# A helical minibinder against an Actinomycetes NUDIX protein

Our starting design is an 80-residue minibinder that lays its second and third helices against a NUDIX domain-containing protein from Actinomycetes.

Target: MSRGGQCAGVRAVRETARAPLVVEVDPARASVSAVSGLEDRFFAAVAARDLVRPSVRALVVHDGSVLVQRPADSAPGGGYAFIGGEYESGDSFESRLRKEIEEETTARLVSWRYLFVVENRFVHAGHRVHALEHYVLATLDTTDVKSREGHIVQEWLPLDALGSADLRPFAVRDVLANGHLEQVRHLVVDGLSETPDIGG

Starting design: MDEELYEYYFKRFLKHLKNEGIKLTKSEKEAAAIFFEEVIDEILETSDELSEEEQEEILDEAFKELAKIIKNFKFIGRLQ

Modelled complex:
Amino acid sequence: MSRGGQCAGVRAVRETARAPLVVEVDPARASVSAVSGLEDRFFAAVAARDLVRPSVRALVVHDGSVLVQRPADSAPGGGYAFIGGEYESGDSFESRLRKEIEEETTARLVSWRYLFVVENRFVHAGHRVHALEHYVLATLDTTDVKSREGHIVQEWLPLDALGSADLRPFAVRDVLANGHLEQVRHLVVDGLSETPDIGG
Amino acid sequence: MDEELYEYYFKRFLKHLKNEGIKLTKSEKEAAAIFFEEVIDEILETSDELSEEEQEEILDEAFKELAKIIKNFKFIGRLQ
Repeated sequence: MSRGGQCAGVRAVRETARAPLVVEVDPARASVSAVSGLEDRFFAAVAARDLVRPSVRALVVHDGSVLVQRPADSAPGGGYAFIGGEYESGDSFESRLRKEIEEETTARLVSWRYLFVVENRFVHAGHRVHALEHYVLATLDTTDVKSREGHIVQEWLPLDALGSADLRPFAVRDVLANGHLEQVRHLVVDGLSETPDIGG
Repeated sequence: MDEELYEYYFKRFLKHLKNEGIKLTKSEKEAAAIFFEEVIDEILETSDELSEEEQEEILDEAFKELAKIIKNFKFIGRLQ
């Protein structure tokens, strides 16, 4: 980006640009690129609040598969999470589950029961994140689950394929894959040992 | 940047998120507010010699990038 904002007068190609040498710096993208580190700065802002973030997440199992979700712009197999979200003031587990499921998908919550809590501590973009994740077993009114949000898709992953799936957190994936949901009450996931020397 | 101008751009950003179907929790909105104050000032400063139309295009691209970051943060329990 430059004062050459009048670059409109500097065009190598007339209009139907097919010429390989008609590569013009997009001023909008150049200026956004100059404000670098946006993801790192956002996660730093979250970390600076030093918050422990409670969440409620649903394990929905049907016919040997579990319901998961990924960003719509990622490839299938690229990083899955369980459906759910942050528990806020005024929530109950049921109200938060219903909100996340019924606002984000075409499905409705039918029933649920509490399973276990996960202390999930890890490093993202160089910053510590600390979550208390509550997992429930849930039943939905349909297995034909479609997203109501354009940036998320839901998929069914076979339980017998979970051992190689990028479904996080891995501790929960593994409990599910091994059929141990009824025996677990509390998990501790400590991803901080792989961080820079934070006085660990 | 003065408070009224900041609030104008932050409200536009929140409206952009709403139009994309992105809902923020209170803690996410607070983090976004702190983060946005610095970022919006830098965007406007780095684009201050461009036309108003070009600056608006930069803001649109920036809001899209910020929305992607927030989507990744809130919908993936894979902050690894």

Binder residues Phe35, Val39, Leu66, Ile69, Ile70 and Phe73 gather around a hydrophobic stripe on a target helix: Leu38, Phe42, Phe43 and Val46. Alongside, the binder's glutamates pair with target Arg41, Arg49 and Arg53, while its C-terminal end reaches toward target Pro71 and Phe122.

Every structure and outcome here is computed, with no confirmation by experiment. Each step mutates the best binder so far, which I call the reference, and is compared with it.

## Along the target's hydrophobic stripe

We begin with p.Val39Leu, at a valine resting on target Leu38. The binder is now predicted to bind less readily, so valine stays. Leucine reaches the same partner, but the pose shifts and polar contacts go, including the salt bridge from binder Glu38 to target Arg41. I infer that there is little spare room here.

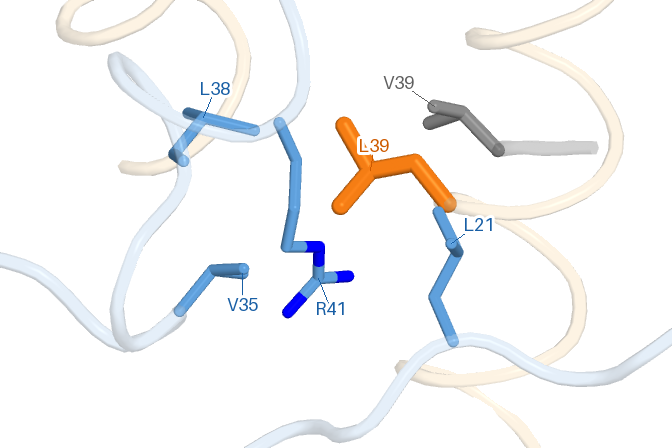
Close-up of p.Val39Leu, with the old side chain gray, the new one orange, and target residues including Val35, Leu38 and Arg41 blue. Each close-up shows one of several predicted models, with close polar atoms joined by dashes; some don't hold up in repeat predictions, and the text doesn't count them.

Consider p.Glu28Asp + p.Ile69Val + p.Lys71Arg. Binder Glu28 pairs with target Arg53, Ile69 lies against target Leu38, Glu39 and Phe42, and Lys71 touches target His151. Predicted affinity is raised, and this becomes the reference. Those contacts survive, Arg71 adds a salt bridge to target Asp73, and binder Glu61 and Glu65 settle onto target Val32. The shorter side chains may allow better seating, but no single mutation can take the credit.

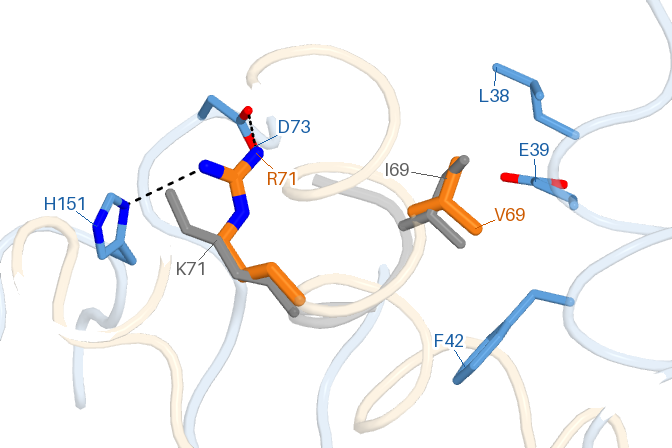
The p.Ile69Val + p.Lys71Arg sites, with target Leu38, Glu39, Phe42, Asp73 and His151.

Next is p.Phe35Trp, where phenylalanine meets target Leu38, Arg41 and Phe42. It is worth a look because it hardly moves predicted binding, and the reference stands. The indole donates a hydrogen bond to the backbone of target Leu38, while contacts elsewhere come and go, perhaps cancelling out.

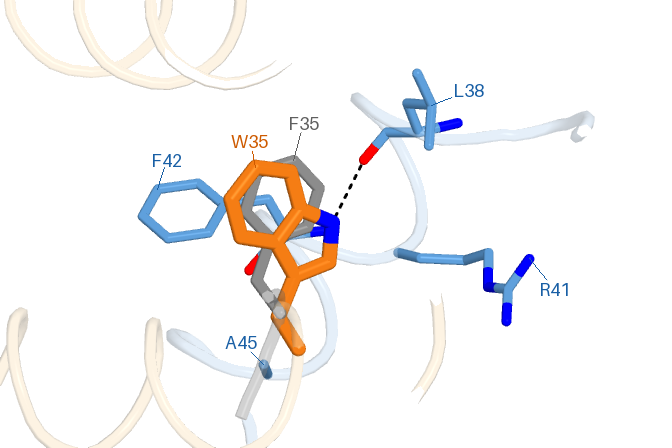
The p.Phe35Trp site among target Leu38, Arg41, Phe42 and Ala45.

With p.Glu42Asp, we shorten an acid that pairs with target Arg41. The way I see it, this is a loss for predicted binding, and we keep glutamate. Aspartate still makes the salt bridge, but binder Glu61 leaves target Val32 and binder Val69 leaves target Glu39. Holding the bridge on a shorter arm may pull the binder out of place.

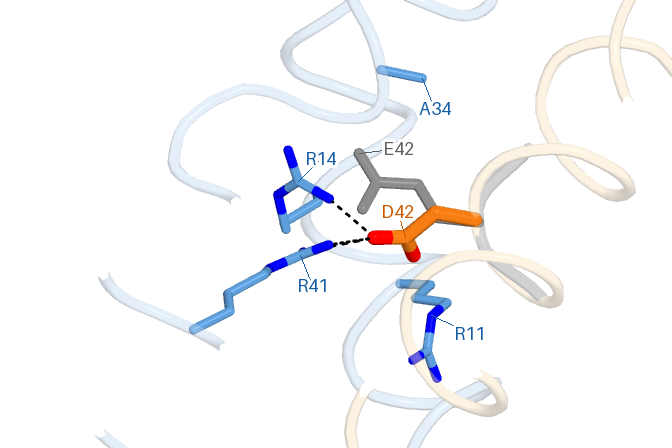
The p.Glu42Asp site near target Ala34 and Arg41, with the old binder laid onto the new pose.

## The target's helical face and neighbouring loops

Now take p.Glu20Asp + p.Ile58Met + p.Glu61Gln. Binder Glu20 has no steady partner, Ile58 touches target Ala28 and Ser31, and Glu61 lies on target Ala28 and Val32 while pairing with Arg29. This binder is expected to bind less readily and is set aside. Asp20 makes a backbone hydrogen bond to target His151, but Met58 keeps only target Ser31 and Gln61 disengages. A looser hold on this patch is a plausible cause.

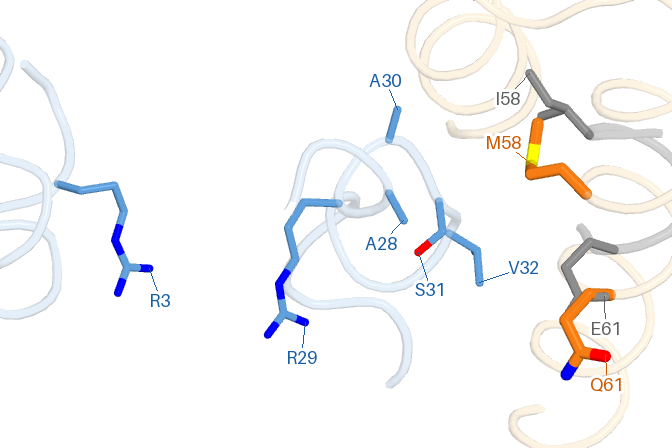
The p.Ile58Met + p.Glu61Gln sites, with target Ala28, Arg29, Ser31 and Val32.

Consider p.Glu61Arg + p.Arg78Lys + p.Gln80Asn. Binder Glu61 pairs with target Arg29, whereas Arg78 and Gln80 only graze the target around Arg168. Predicted affinity is sharply lowered, so the reference stays. Arg61 merely brushes target Ser31, although Lys78 reaches target Arg57, Ala81 and Gly84, and Asn80 meets target Phe122. I suspect repulsion from target Arg29, but this step cannot separate the three mutations.

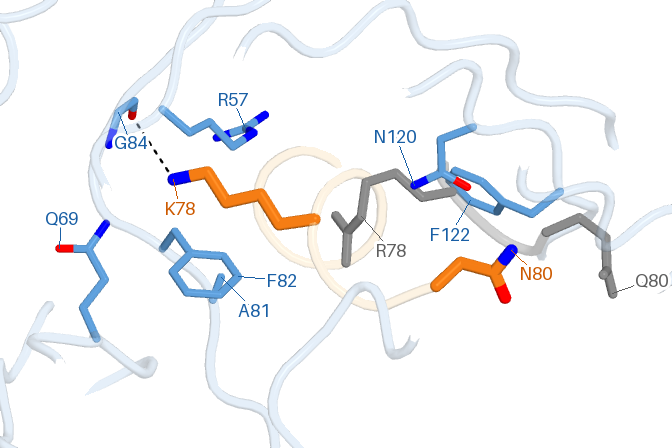
The p.Arg78Lys + p.Gln80Asn sites near target Arg57, Ala81, Gly84 and Phe122, with the old binder laid onto the new pose.

In p.Ala31Trp, we replace a methyl group tucked against target Ala45 and Val46. This deserves attention because it severely impairs modelled binding, and alanine stays. Tryptophan also reaches target Phe42 and Arg49, but binder Glu30 loses its salt bridge to that arginine. The ring probably acts as a wedge: touching more residues need not mean fitting better.

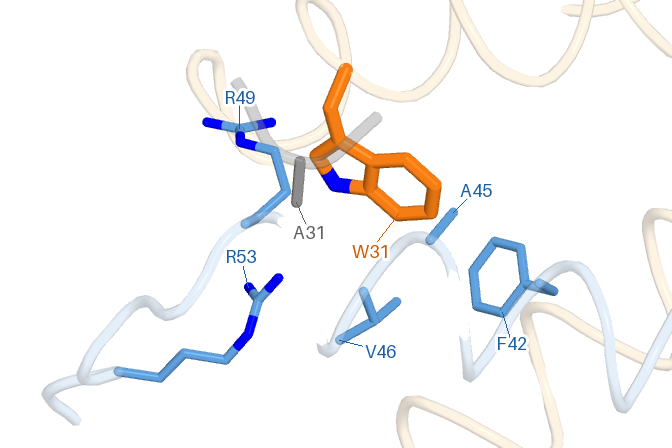
The p.Ala31Trp site among target Phe42, Ala45, Val46 and Arg49.

Then comes p.Glu57Val, at a glutamate that only skims target Ala28. As I read it, this is a non-event for predicted binding, and it is not kept. Valine finds no lasting partner, suggesting that this position contributes little directly.

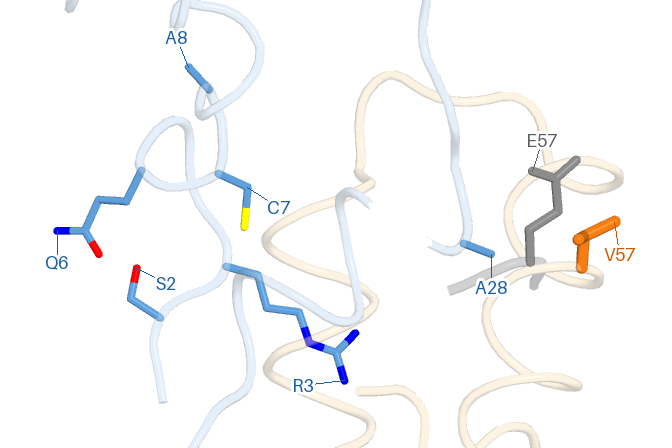
The p.Glu57Val site, with target Arg3, Gln6 and Ala28.

## Along the binder's third helix and tail

We turn to p.Phe75Arg + p.Arg78Lys. Binder Phe75 covers target Gln69, Arg70, Pro71 and Ala81, while Arg78 grazes target Arg168. The binder is now predicted to bind less readily, and neither mutation is kept. Arg75 retains only target Pro71, and Lys78 takes over target Glu104 from binder Lys74. Losing the aromatic surface may be the cost, though it is not tested alone.

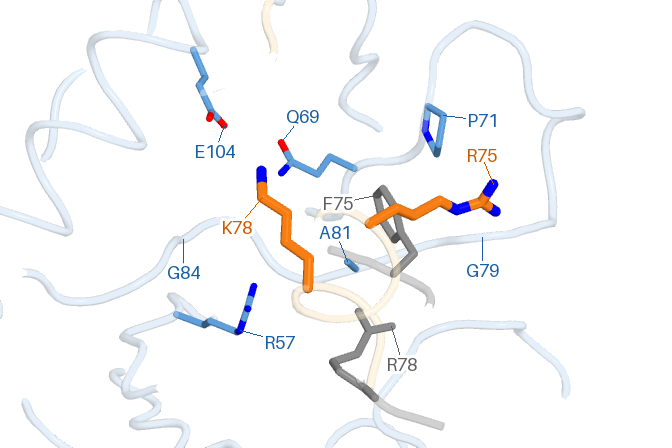
The p.Phe75Arg + p.Arg78Lys sites near target Gln69, Pro71, Ala81 and Glu104, with the old binder laid onto the new pose.

Consider p.Gly77Leu, where glycine scarcely reaches target Phe43 and Phe122. Computed affinity is raised, giving us a new reference. Leucine leans on target Arg53, and in the adjusted pose binder Ile43 meets target Val32 and binder Asn72 hydrogen-bonds to target Glu39. Leucine may both fill a gap and steady the helix, since it favors helical structure more than glycine does.

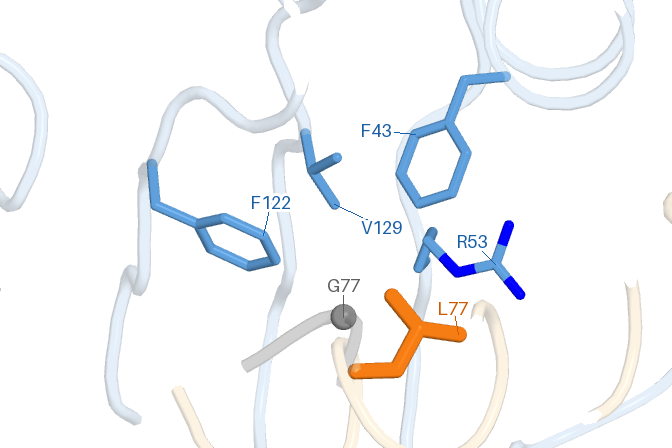
The p.Gly77Leu site among target Phe43, Arg53, Phe122 and Val129.

Next, p.Glu61Gln + p.Leu77Tyr changes the acid paired with target Arg29 and the leucine on target Arg53. The pair is worth a look because it impairs predicted binding, leaving the reference in place. Gln61 keeps its packing but loses the salt bridge, and Tyr77 touches target Glu86 as well as Arg53. The missing charge, the bulkier ring or both could be responsible.

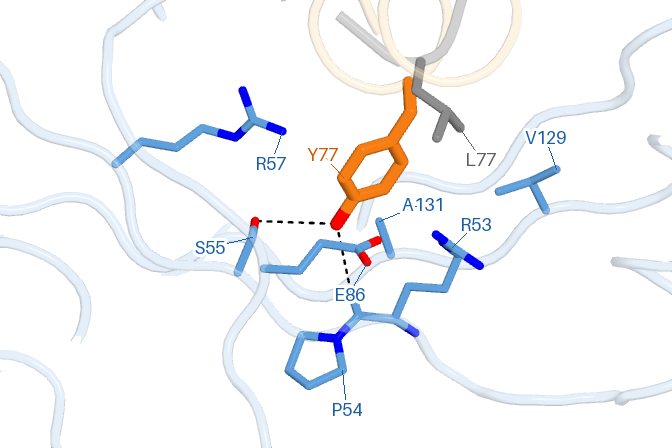
The p.Leu77Tyr site, with target Arg53, Arg57, Glu86 and Val129.

With p.Ile58Lys, we put a charge where isoleucine rests on target Ala28 and Ser31. To my eye, this is a loss for modelled binding, so isoleucine stays. Lysine makes no steady contact, and binder Glu42, Ile43 and Glu61 each give up some packing nearby. Isoleucine seems to help anchor this end of the interface.

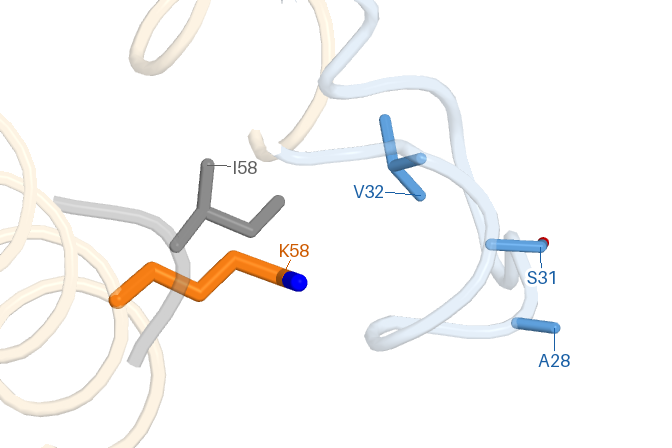
The p.Ile58Lys site beside target Ala28, Ser31 and Val32.

Now p.Gln80Asn comes alone, at a terminal residue that touches target Phe122 and makes a backbone hydrogen bond to target Asn120. The binder is predicted to bind more readily and becomes the reference. Asparagine makes the same contacts, so they do not explain the gain. Notice that this mutation was earlier discarded in company: a group's outcome need not describe each member.

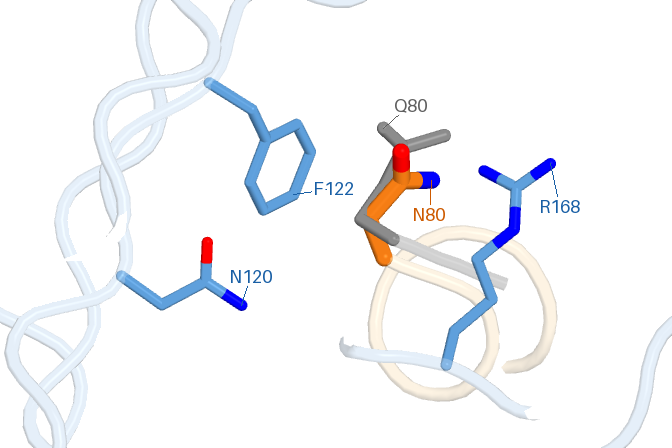
The p.Gln80Asn site, with target Asn120, Phe122 and Arg168.

## The binder's aromatic residues and their neighbours

Consider p.Leu24Pro + p.Lys64Phe + p.Phe73Ile. Binder Leu24 and Lys64 have no steady target partners, while Phe73 spans target Phe42, Phe43, Val46 and Arg53. Predicted affinity is greatly lowered, and all three are dropped. Pro24 and Phe64 remain off the interface, and Ile73 reaches only the two target phenylalanines. The lost ring is my leading suspect, although proline could also distort the binder's loop.

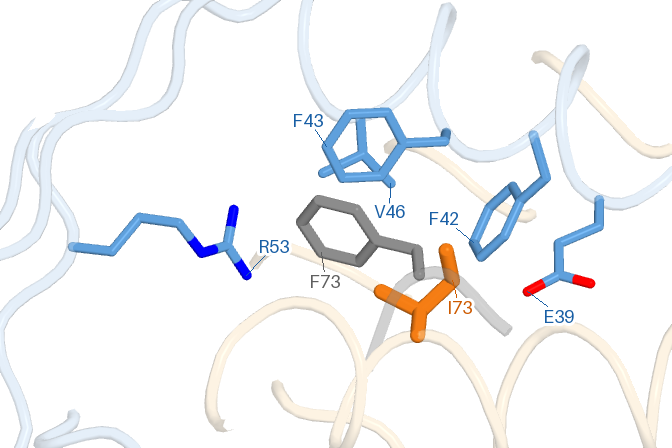
The p.Phe73Ile site among target Phe42, Phe43, Val46 and Arg53.

In p.Phe35Trp + p.Phe75Trp, we enlarge two rings, the first lying on target Leu38, Arg41 and Phe42, the second now on target Pro71 alone. The pair merits a look because it improves predicted binding, and it becomes the reference. Trp35 again hydrogen-bonds to the backbone of target Leu38, while Trp75 spreads over target Gln69, Arg70, Pro71 and Ile152. Since p.Phe35Trp alone changed little, Trp75 may matter more, but that comparison used an earlier reference.

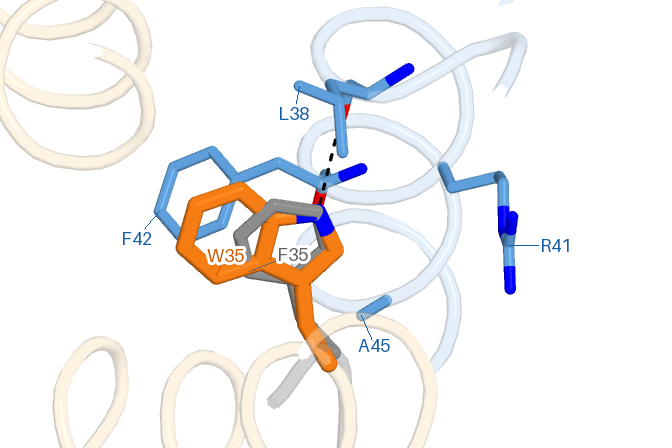
The p.Phe35Trp site, with target Leu38, Arg41, Phe42 and Ala45.

Take p.Ile76Met, where isoleucine contacts target Phe43 and His124. The way I see it, predicted binding is essentially unchanged, and isoleucine stays. Methionine keeps target His124 and trades target Phe43 for Phe122, apparently an even exchange of hydrophobic partners.

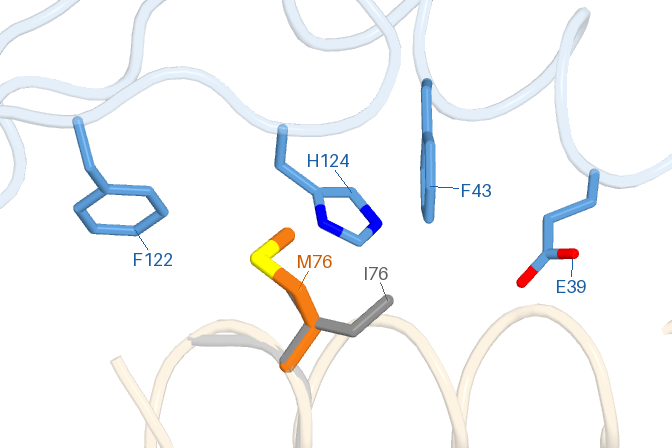
The p.Ile76Met site among target Phe43, Phe122 and His124.

With p.Leu79Lys, we replace a leucine lying against target Gly79 and Tyr80. The binder is expected to bind much as before, so the reference holds. Lysine only brushes target Tyr80, Ala81 and Arg168, while binder Leu77 gains a backbone hydrogen bond to target Arg57, which may offset the lost packing.

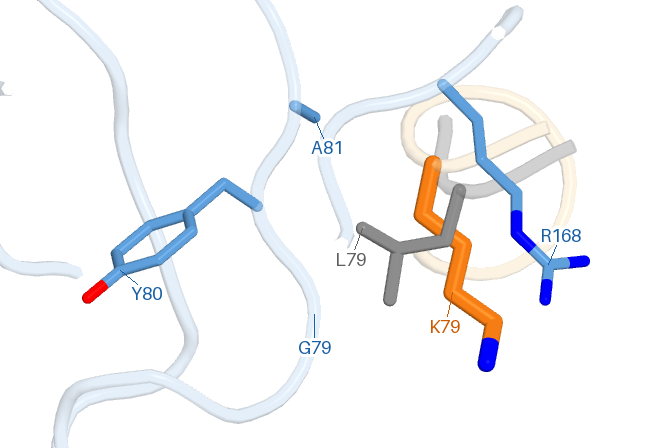
The p.Leu79Lys site near target Gly79, Tyr80, Ala81 and Arg168.

## The whole interface

The best design carries p.Glu28Asp + p.Phe35Trp + p.Ile69Val + p.Lys71Arg + p.Phe75Trp + p.Gly77Leu + p.Gln80Asn. Its predicted binding is far better than the starting design's, and its interface is modelled with confidence.

Final design: MDEELYEYYFKRFLKHLKNEGIKLTKSDKEAAAIWFEEVIDEILETSDELSEEEQEEILDEAFKELAKVIRNFKWILRLN

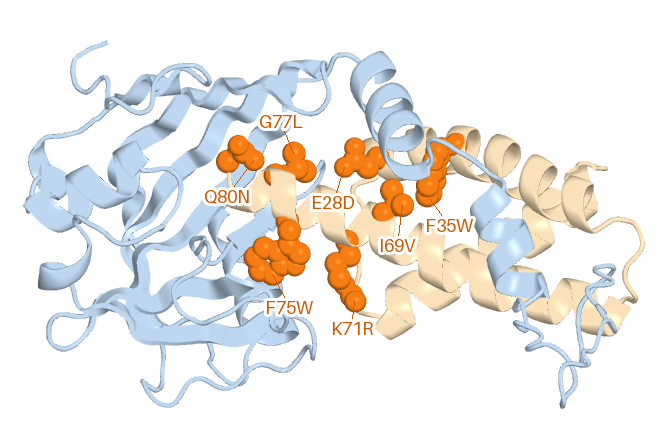
The final complex, with the target pale blue, the binder pale orange, and side chains that differ from the start as orange spheres.

So what does this target want? The predictions favor a closely fitted hydrophobic face over target Leu38, Phe42, Phe43 and Val46. On the binder, that means a small residue at 31, valine at 39, phenylalanine or tryptophan at 35, aliphatic side chains at 66, 69 and 70, and probably phenylalanine at 73. Toward the ends of the interface, they favor isoleucine at 58, leucine at 77, asparagine at 80 and, less certainly, a broad aromatic ring at 75.

Around that face, the favored designs set acids at binder positions 28, 30, 38, 42 and 61 against the target's arginines, with glutamate's full length preferred at 42. Binder positions 57, 76 and 79 tolerate the mutations tried. The predictions argue against extra bulk at 31 or 39, against lysine at 58 and, on evidence from combined mutations only, against removing or reversing the negative charge at 61.